Designing a nanobody against the ribonuclease P protein

The target is the protein component of ribonuclease P from Gammaproteobacteria: MQDTRLNFSAAQRLKTPKQFQAVYQSKQWGGSAHFTYNVLATDIETAVLGVTVSKKVSKAAVHRNRIKRQMKEFYRLRQHQLTGAHVVITAKPSSLKATDEQRQASLTELWDKLMRWQRWQRKQQAKQPSSKSP

The starting nanobody, numbered sequentially along its chain, is: QVQLVESGGGLVQPGGRLRLSCAASGFTEDILLMQWYRQSPGTERELVAAILMDDGATDYGDSVKGRFTISRDNAKTTVYLEMNSLKPEDTATYYCSAIDPENQYWGRGTQVTVSS

Backbone model:
């Protein structure tokens, strides 16, 4: 039996303004057509995600919740690929007019960029021999 | 172009109340987080309150918890700081801050003085 965590529990979510501020102040970010990420490297193996869709995308909560649901489901299925990070993914205003397929492709592009950042980050950690031991 | 304008500062007696406002304009990206900071001469700037613009979650500095309330106007990009039970140690310049995906922005500040 594979011990995988496919749910997206409260413990895996950023909750407080302080947590979000720390991620934004890292100044490490990337973007795709409809989404951005901000990311902070951490010493804690478990990754933590924040998902935001501002009211400027749409004032109708049903539309924002649909986009949020797509973002969360995208992450839930790929969550094991990201470790040692706090990340915030933000939907841009353009995401409202995008199709489900266009949003999915944009999330995939964003994720590929985030994975490139993670590979770079792991190389920086490997340059510090005293800090690479578990 | 990006502007944060604070208002509502002034002189007040101990135990009194004030309401600060911060109006944000000129943003091309959505504002994700808004905050109030304060600073007295000779001290470090400290976080007073913060609010996530998406879901309204809040956070407060220990010295103001239970006395101050941050809130937002859903119709405008404006946040408020309701300050109750004011003490002389609350005397400071209060700064509004806003964060979008790329940058953090600061207002010019508004003075609050608590004195008998």
């Amino acid at each position: 039996m594979q011990d995988t965590r496919l749910n997206f529990s409260a413990a895996q979510r950023l909750k407080t303004p302080k947590q979000f501020q720390a991620v934004y102040q890292s100044k490490q970010w990337g973007g795709s057509a409809h989404f951005t990420y901000n990311v902070l490297a951490t010493d804690i193996e478990t990754a933590v995600l924040g998902v935001t869709v501002s009211k400027k995308v749409s004032k109708a909560a049903v539309h924002r919740n649909r986009i949020k649901r797509q973002m969360k489901e995208f992450y839930r299925l790929r969550q094991h690929q990201l470790t040692g990070a706090h990340v915030v993914i933000t939907a841009k205003p353009s995401s409202l007019k995008a199709t489900d397929e266009q949003r999915q492709a944009s999330l995939t592009e964003l994720w590929d960029k985030l994975m490139r950042w993670q590979r770079w980050q792991r190389k920086q950690q490997a340059k510090q021999p005293s800090s690479k031991s578990p | 172009q990006v502007q944060l304008v604070e208002s509502g500062g002034g002189l007040v007696q101990p135990g009194g109340r004030l309401r600060l406002s911060c109006a944000a304009s000129g943003f091309t990206e959505d504002i994700l987080l808004m905050q109030w900071y304060r600073q007295s001469p000779g001290t470090e700037r400290e976080l007073v309150a913060a609010i996530l613009m998406d879901d309204g979650a809040t956070d407060y500095g220990d010295s103001v918890k239970g006395r101050f309330t941050i809130s937002r106007d859903n119709a405008k990009t404006t946040v408020y700081l309701e300050m109750n039970s004011l003490k002389p140690e609350d005397t400071a310049t209060y700064y509004c801050s806003a964060i979008d995906p790329e940058n953090q922005y600061w207002g010019r500040g508004t003075q609050v003085t608590v004195s008998s």

All structures and binding effects here come from computation, not measurement.

If we make A50H in the nanobody, do we lose predicted affinity? Yes, it falls sharply. In CDR2, the second binding loop, A50 sits against target P17, and with histidine the binder has no reliably modelled position. The ring is probably too large for a space that suits a methyl group. The starting design remains the parent, the best design so far, on which each step builds.

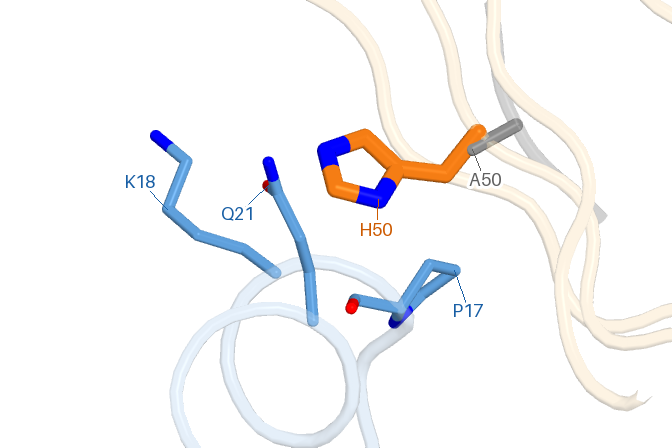
A50H is shown with target P17, K18 and Q21, with the old side chain gray, the new one orange and target residues blue. Dashes in these pictures mark polar contacts in a single prediction; only those that persist from model to model count as bonds in the text.

Should we expect L52M to leave binding intact, or change it? Change it, for the worse, the prediction says. L52 in CDR2 lies against target P17 and F20, and the methionine variant cannot be placed with confidence. Both side chains are hydrophobic, so leucine's branched shape may be what suits this patch. We keep leucine.

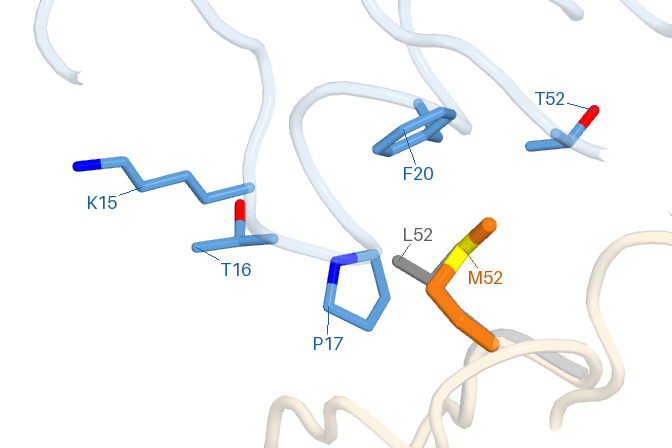
L52M is shown with target K15, T16, P17, F20 and T52.

What is our best estimate of whether Q104S strengthens, weakens or preserves binding? It preserves it, by this estimate. Q104 in CDR3 only grazes target Q25, and serine only grazes target K27, so neither seems to contribute much. The edit is not carried forward.

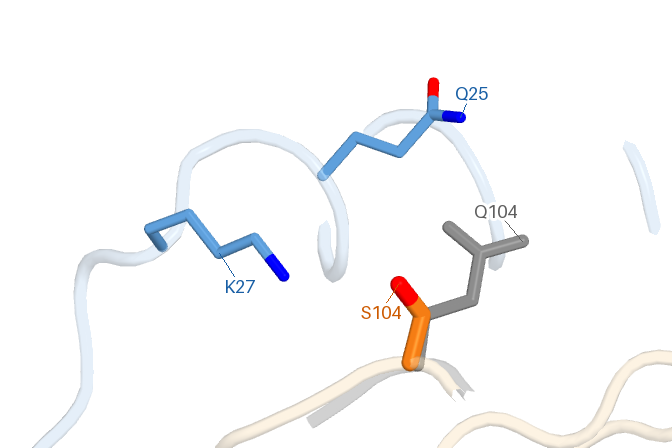
Q104S is shown with target Q25 and K27.

Does predicted binding rise after E102I? No, it stays about flat. At this CDR3 position, glutamate and isoleucine both rest on target W29. The contact apparently neither needs a negative charge nor gains from a more hydrophobic partner, and the parent stands.

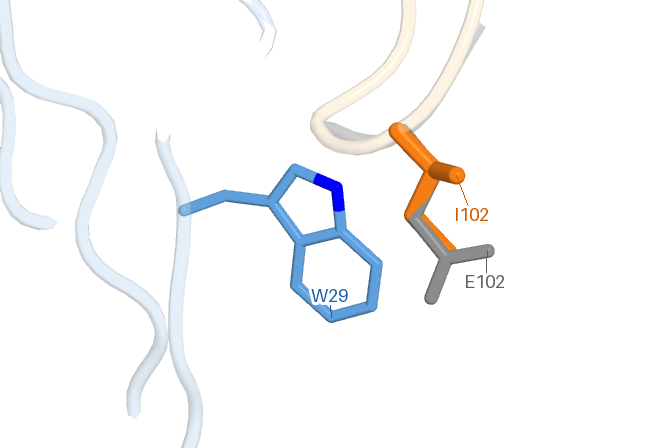
E102I is shown with target W29.

If we make D30Y and L52F together, do we lose affinity? Yes, modelled affinity falls a long way. D30 in CDR1 hydrogen-bonds to target S54 and contacts K56, while binder L52 meets target P17 and F20. The variant has no dependable binding arrangement. Two aromatic rings may crowd these sites, but we cannot divide the blame, and both edits are dropped.

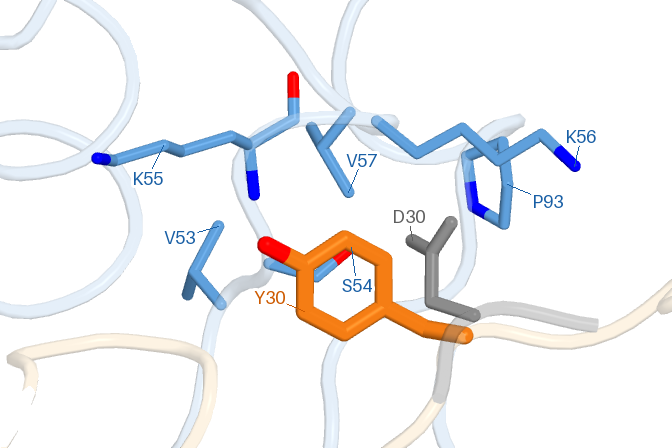
D30Y is shown near target S54, K55 and K56, with the variant laid onto the parent's pose.

Should we expect T58W to leave binding intact, or change it? The computed change is for the worse. T58 in CDR2 just brushes target P17, and with tryptophan the binder's placement becomes uncertain. So faint a contact does not explain the loss, though added bulk could disturb the loop. Threonine stays.

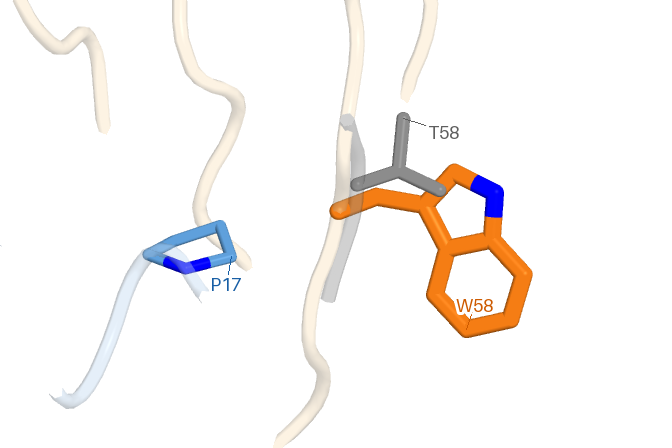
T58W is shown with target P17.

By our best estimate, does A50S with T58W strengthen, weaken or preserve binding? It weakens it, by this estimate. In the parent, A50 rests on target P17 and T58 skims it, but the variant yields no trustworthy complex. Since T58W loses ground alone, we learn only that serine does not rescue it. Neither edit is kept.

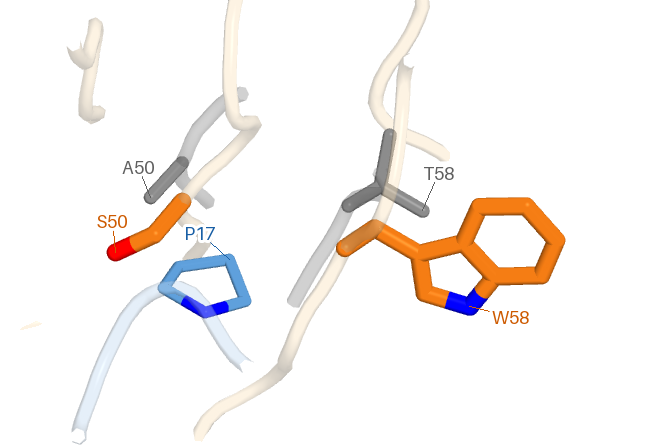
A50S and T58W are shown with target P17.

Does predicted binding rise after D54G and A57P? No, it falls. D54 in CDR2 forms a salt bridge with target K68 and a hydrogen bond to the backbone of target V53, while binder A57 hardly reaches target K15 and P17. The variant's position is unresolved. Glycine gives up the carboxylate and proline restricts the backbone, so either could be responsible. The parent is unchanged.

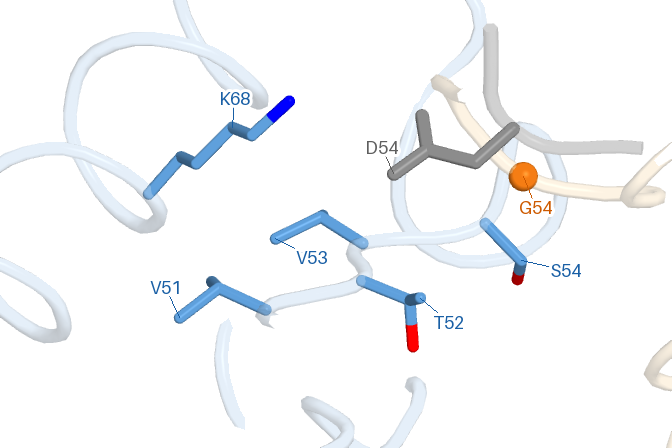
D54G is shown with target T52, V53, S54 and K68.

If we make F27W and L32N, do we lose affinity? No, we gain a great deal in the prediction. Both edits are in CDR1. F27 makes a backbone hydrogen bond to target K56, whereas W27 has no lasting target contact. L32 lies against target Y24 and T90, whereas N32 hydrogen-bonds to Y24 and meets target T52. Nearby, binder D30 lets go of target S54, while binder E29 gains a backbone hydrogen bond to it and a contact with K56.

An amide may suit the polar groups of tyrosine and threonine, and the loop seems to resettle, but this step alone cannot credit either edit. The double variant becomes the parent.

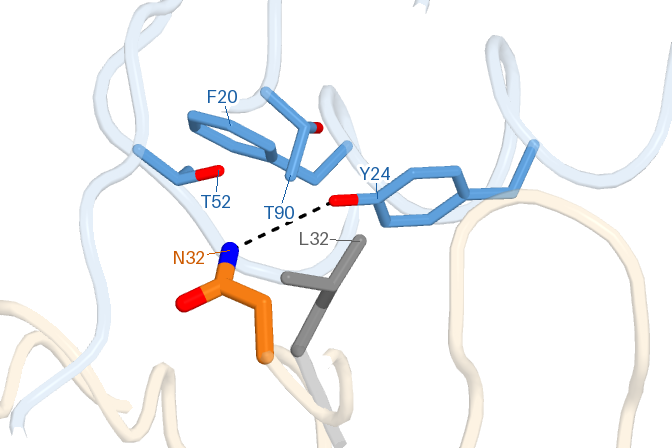
L32N is shown with target F20, Y24, T52 and T90.

Should we expect T28H to leave binding intact, or change it? Change it, much for the worse, as modelled. T28 in CDR1 grazes target K56, and histidine holds no steady contact. Binder E29 even gains a salt bridge with K56, so the contacts do not account for the loss. We keep T28.

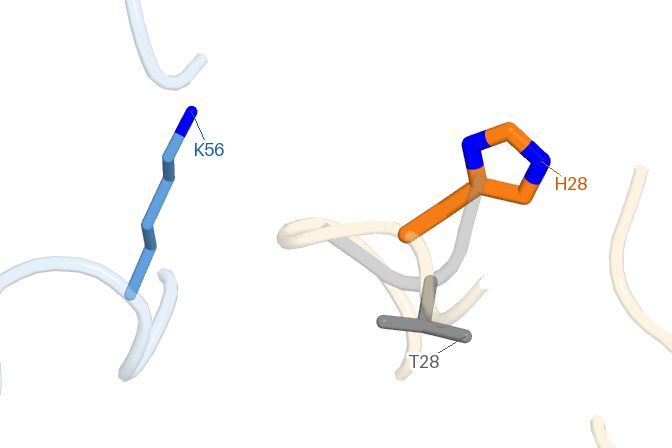
T28H is shown with target K56.

What is our best estimate for L33G with I51T: stronger, weaker or preserved binding? Far weaker, by this estimate. L33 in CDR1 spans target P17, Q21 and Y24, while I51 in CDR2 scarcely meets P17. No convincing complex emerges for the variant. Removing leucine plausibly leaves a hollow in the interface, although I51T could also unsettle the nanobody itself. Both edits are discarded.

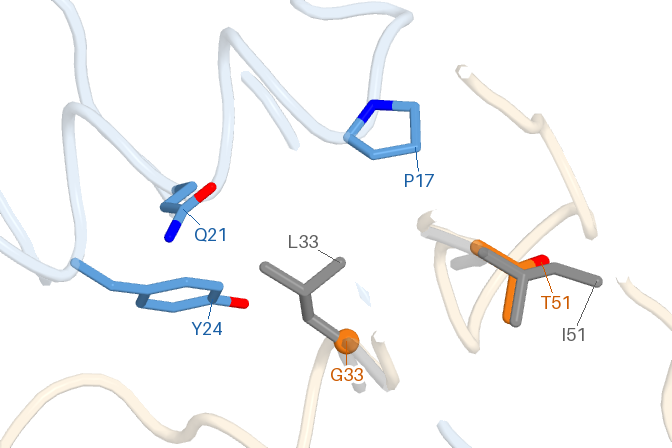
L33G and I51T are shown with target P17, Q21 and Y24, with the variant laid onto the parent's pose.

Does predicted binding rise after E102R? Yes, it rises. Arginine lies against target W29, as glutamate does in the parent. A positive side chain can interact favorably with the face of an aromatic ring, which may explain why arginine helps where isoleucine, in the earlier parent, makes little difference. R102 joins the parent.

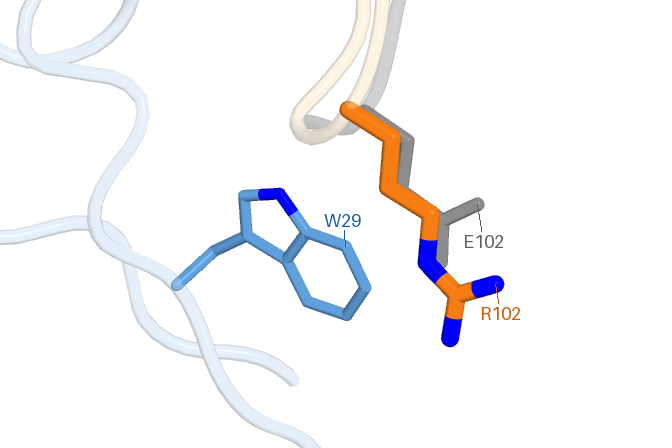
E102R is shown with target W29.

If we make A57L, do we lose affinity? Yes, computed affinity falls. Alanine only skims target K15 and P17. Leucine makes fuller contact with K15, but binder D59 loses the hydrogen bond it has in this parent to the backbone of target K18. The new contact may not repay that loss, and alanine stays.

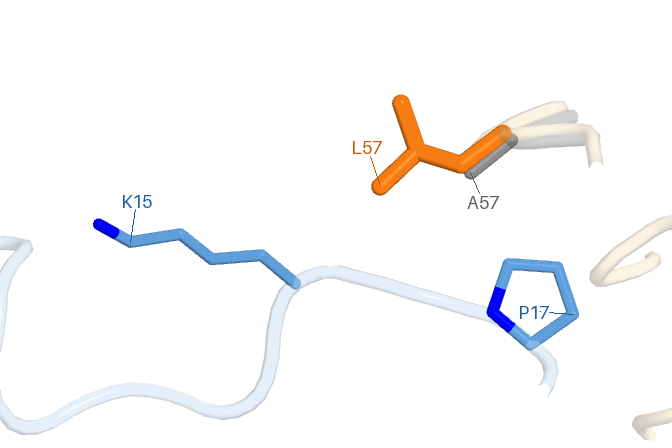
A57L is shown with target K15 and P17.

Should we expect N32L to leave binding intact, or change it? The predicted change is for the worse. Leucine returns to target Y24 and T90, giving up the hydrogen bond to Y24 and the contact with target T52. A new salt bridge from binder D30 to target K56 apparently fails to compensate. Because W27 stays in place, this step shows that asparagine has a benefit of its own, and we retain it.

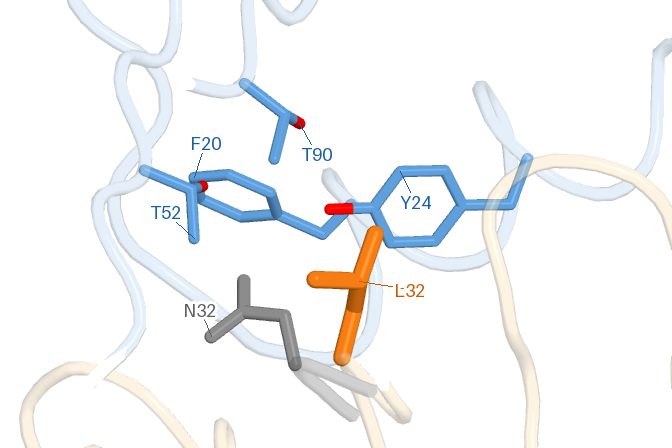
N32L is shown with target F20, Y24, T52 and T90.

By our best estimate, does D59I strengthen, weaken or preserve binding? It weakens it, by this estimate. D59 in CDR2 touches target P17 and hydrogen-bonds to the backbone of target K18. Isoleucine touches both residues, but its side chain cannot make that bond. As with A57L, the hydrogen bond seems worth more than extra nonpolar contact. The parent keeps aspartate.

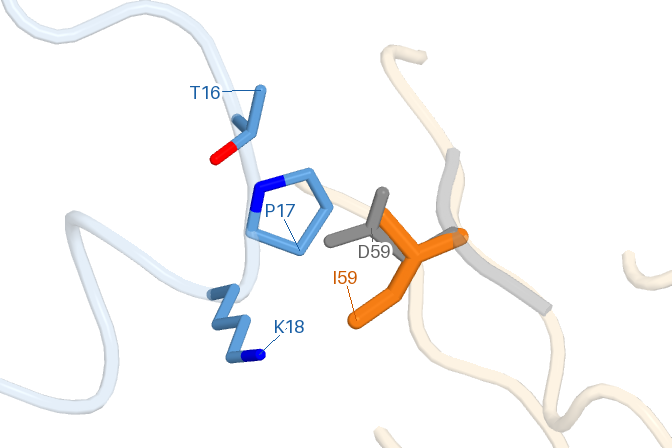
D59I is shown with target T16, P17 and K18.

Does predicted binding rise after I99Y? Yes, it rises. I99 in CDR3 rests against Q21 and Y24 on a target helix. Tyrosine keeps both contacts, reaches target Q25 and hydrogen-bonds to both glutamines. Its ring probably preserves the close fit while its hydroxyl finds partners in their amides. This edit is carried forward.

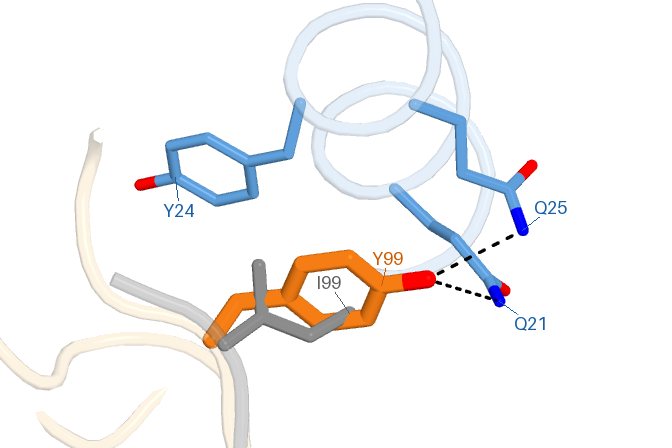
I99Y is shown with target Q21, Y24 and Q25.

The best design in the series carries F27W, L32N, I99Y and E102R, and is predicted to bind far better than the start: QVQLVESGGGLVQPGGRLRLSCAASGWTEDINLMQWYRQSPGTERELVAAILMDDGATDYGDSVKGRFTISRDNAKTTVYLEMNSLKPEDTATYYCSAYDPRNQYWGRGTQVTVSS

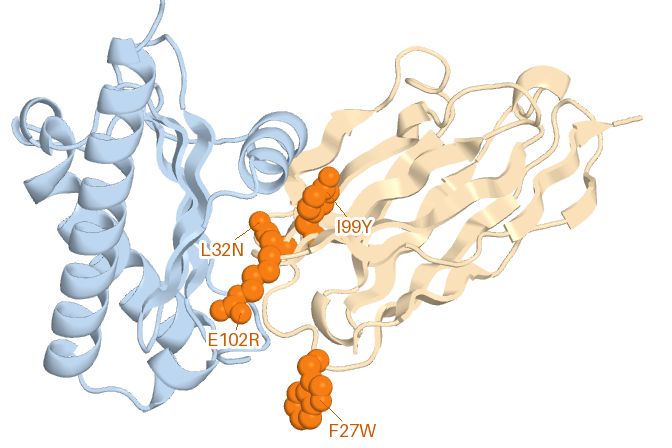
The final complex is shown with the target pale blue, the binder pale orange and the side chains that differ from the start as orange spheres.

Against this target, the predictions favor a close fit along the helix bearing P17, F20, Q21, Y24 and Q25. On the binder, that means a small alanine at 50, leucine at 52, tyrosine at 99 and probably leucine at 33, which is changed only in a pair. Binder Q35 and Y37 also hydrogen-bond to target Q21, though no step tests them.

Around that core, they favor well-placed polar side chains: asparagine at 32 beside target T52, aspartate at 59 for the target K18 backbone, arginine at 102 against target W29 and, less certainly, aspartate at 54 for target K68. The hydrogen bond from N32 to target Y24 is absent from the final model, so it may not be the whole reason for that preference. The predictions argue against adding bulk at binder positions 50, 57 and 58 near target P17, placing histidine at 28, and trading the interface's hydrogen bonds for nonpolar contact.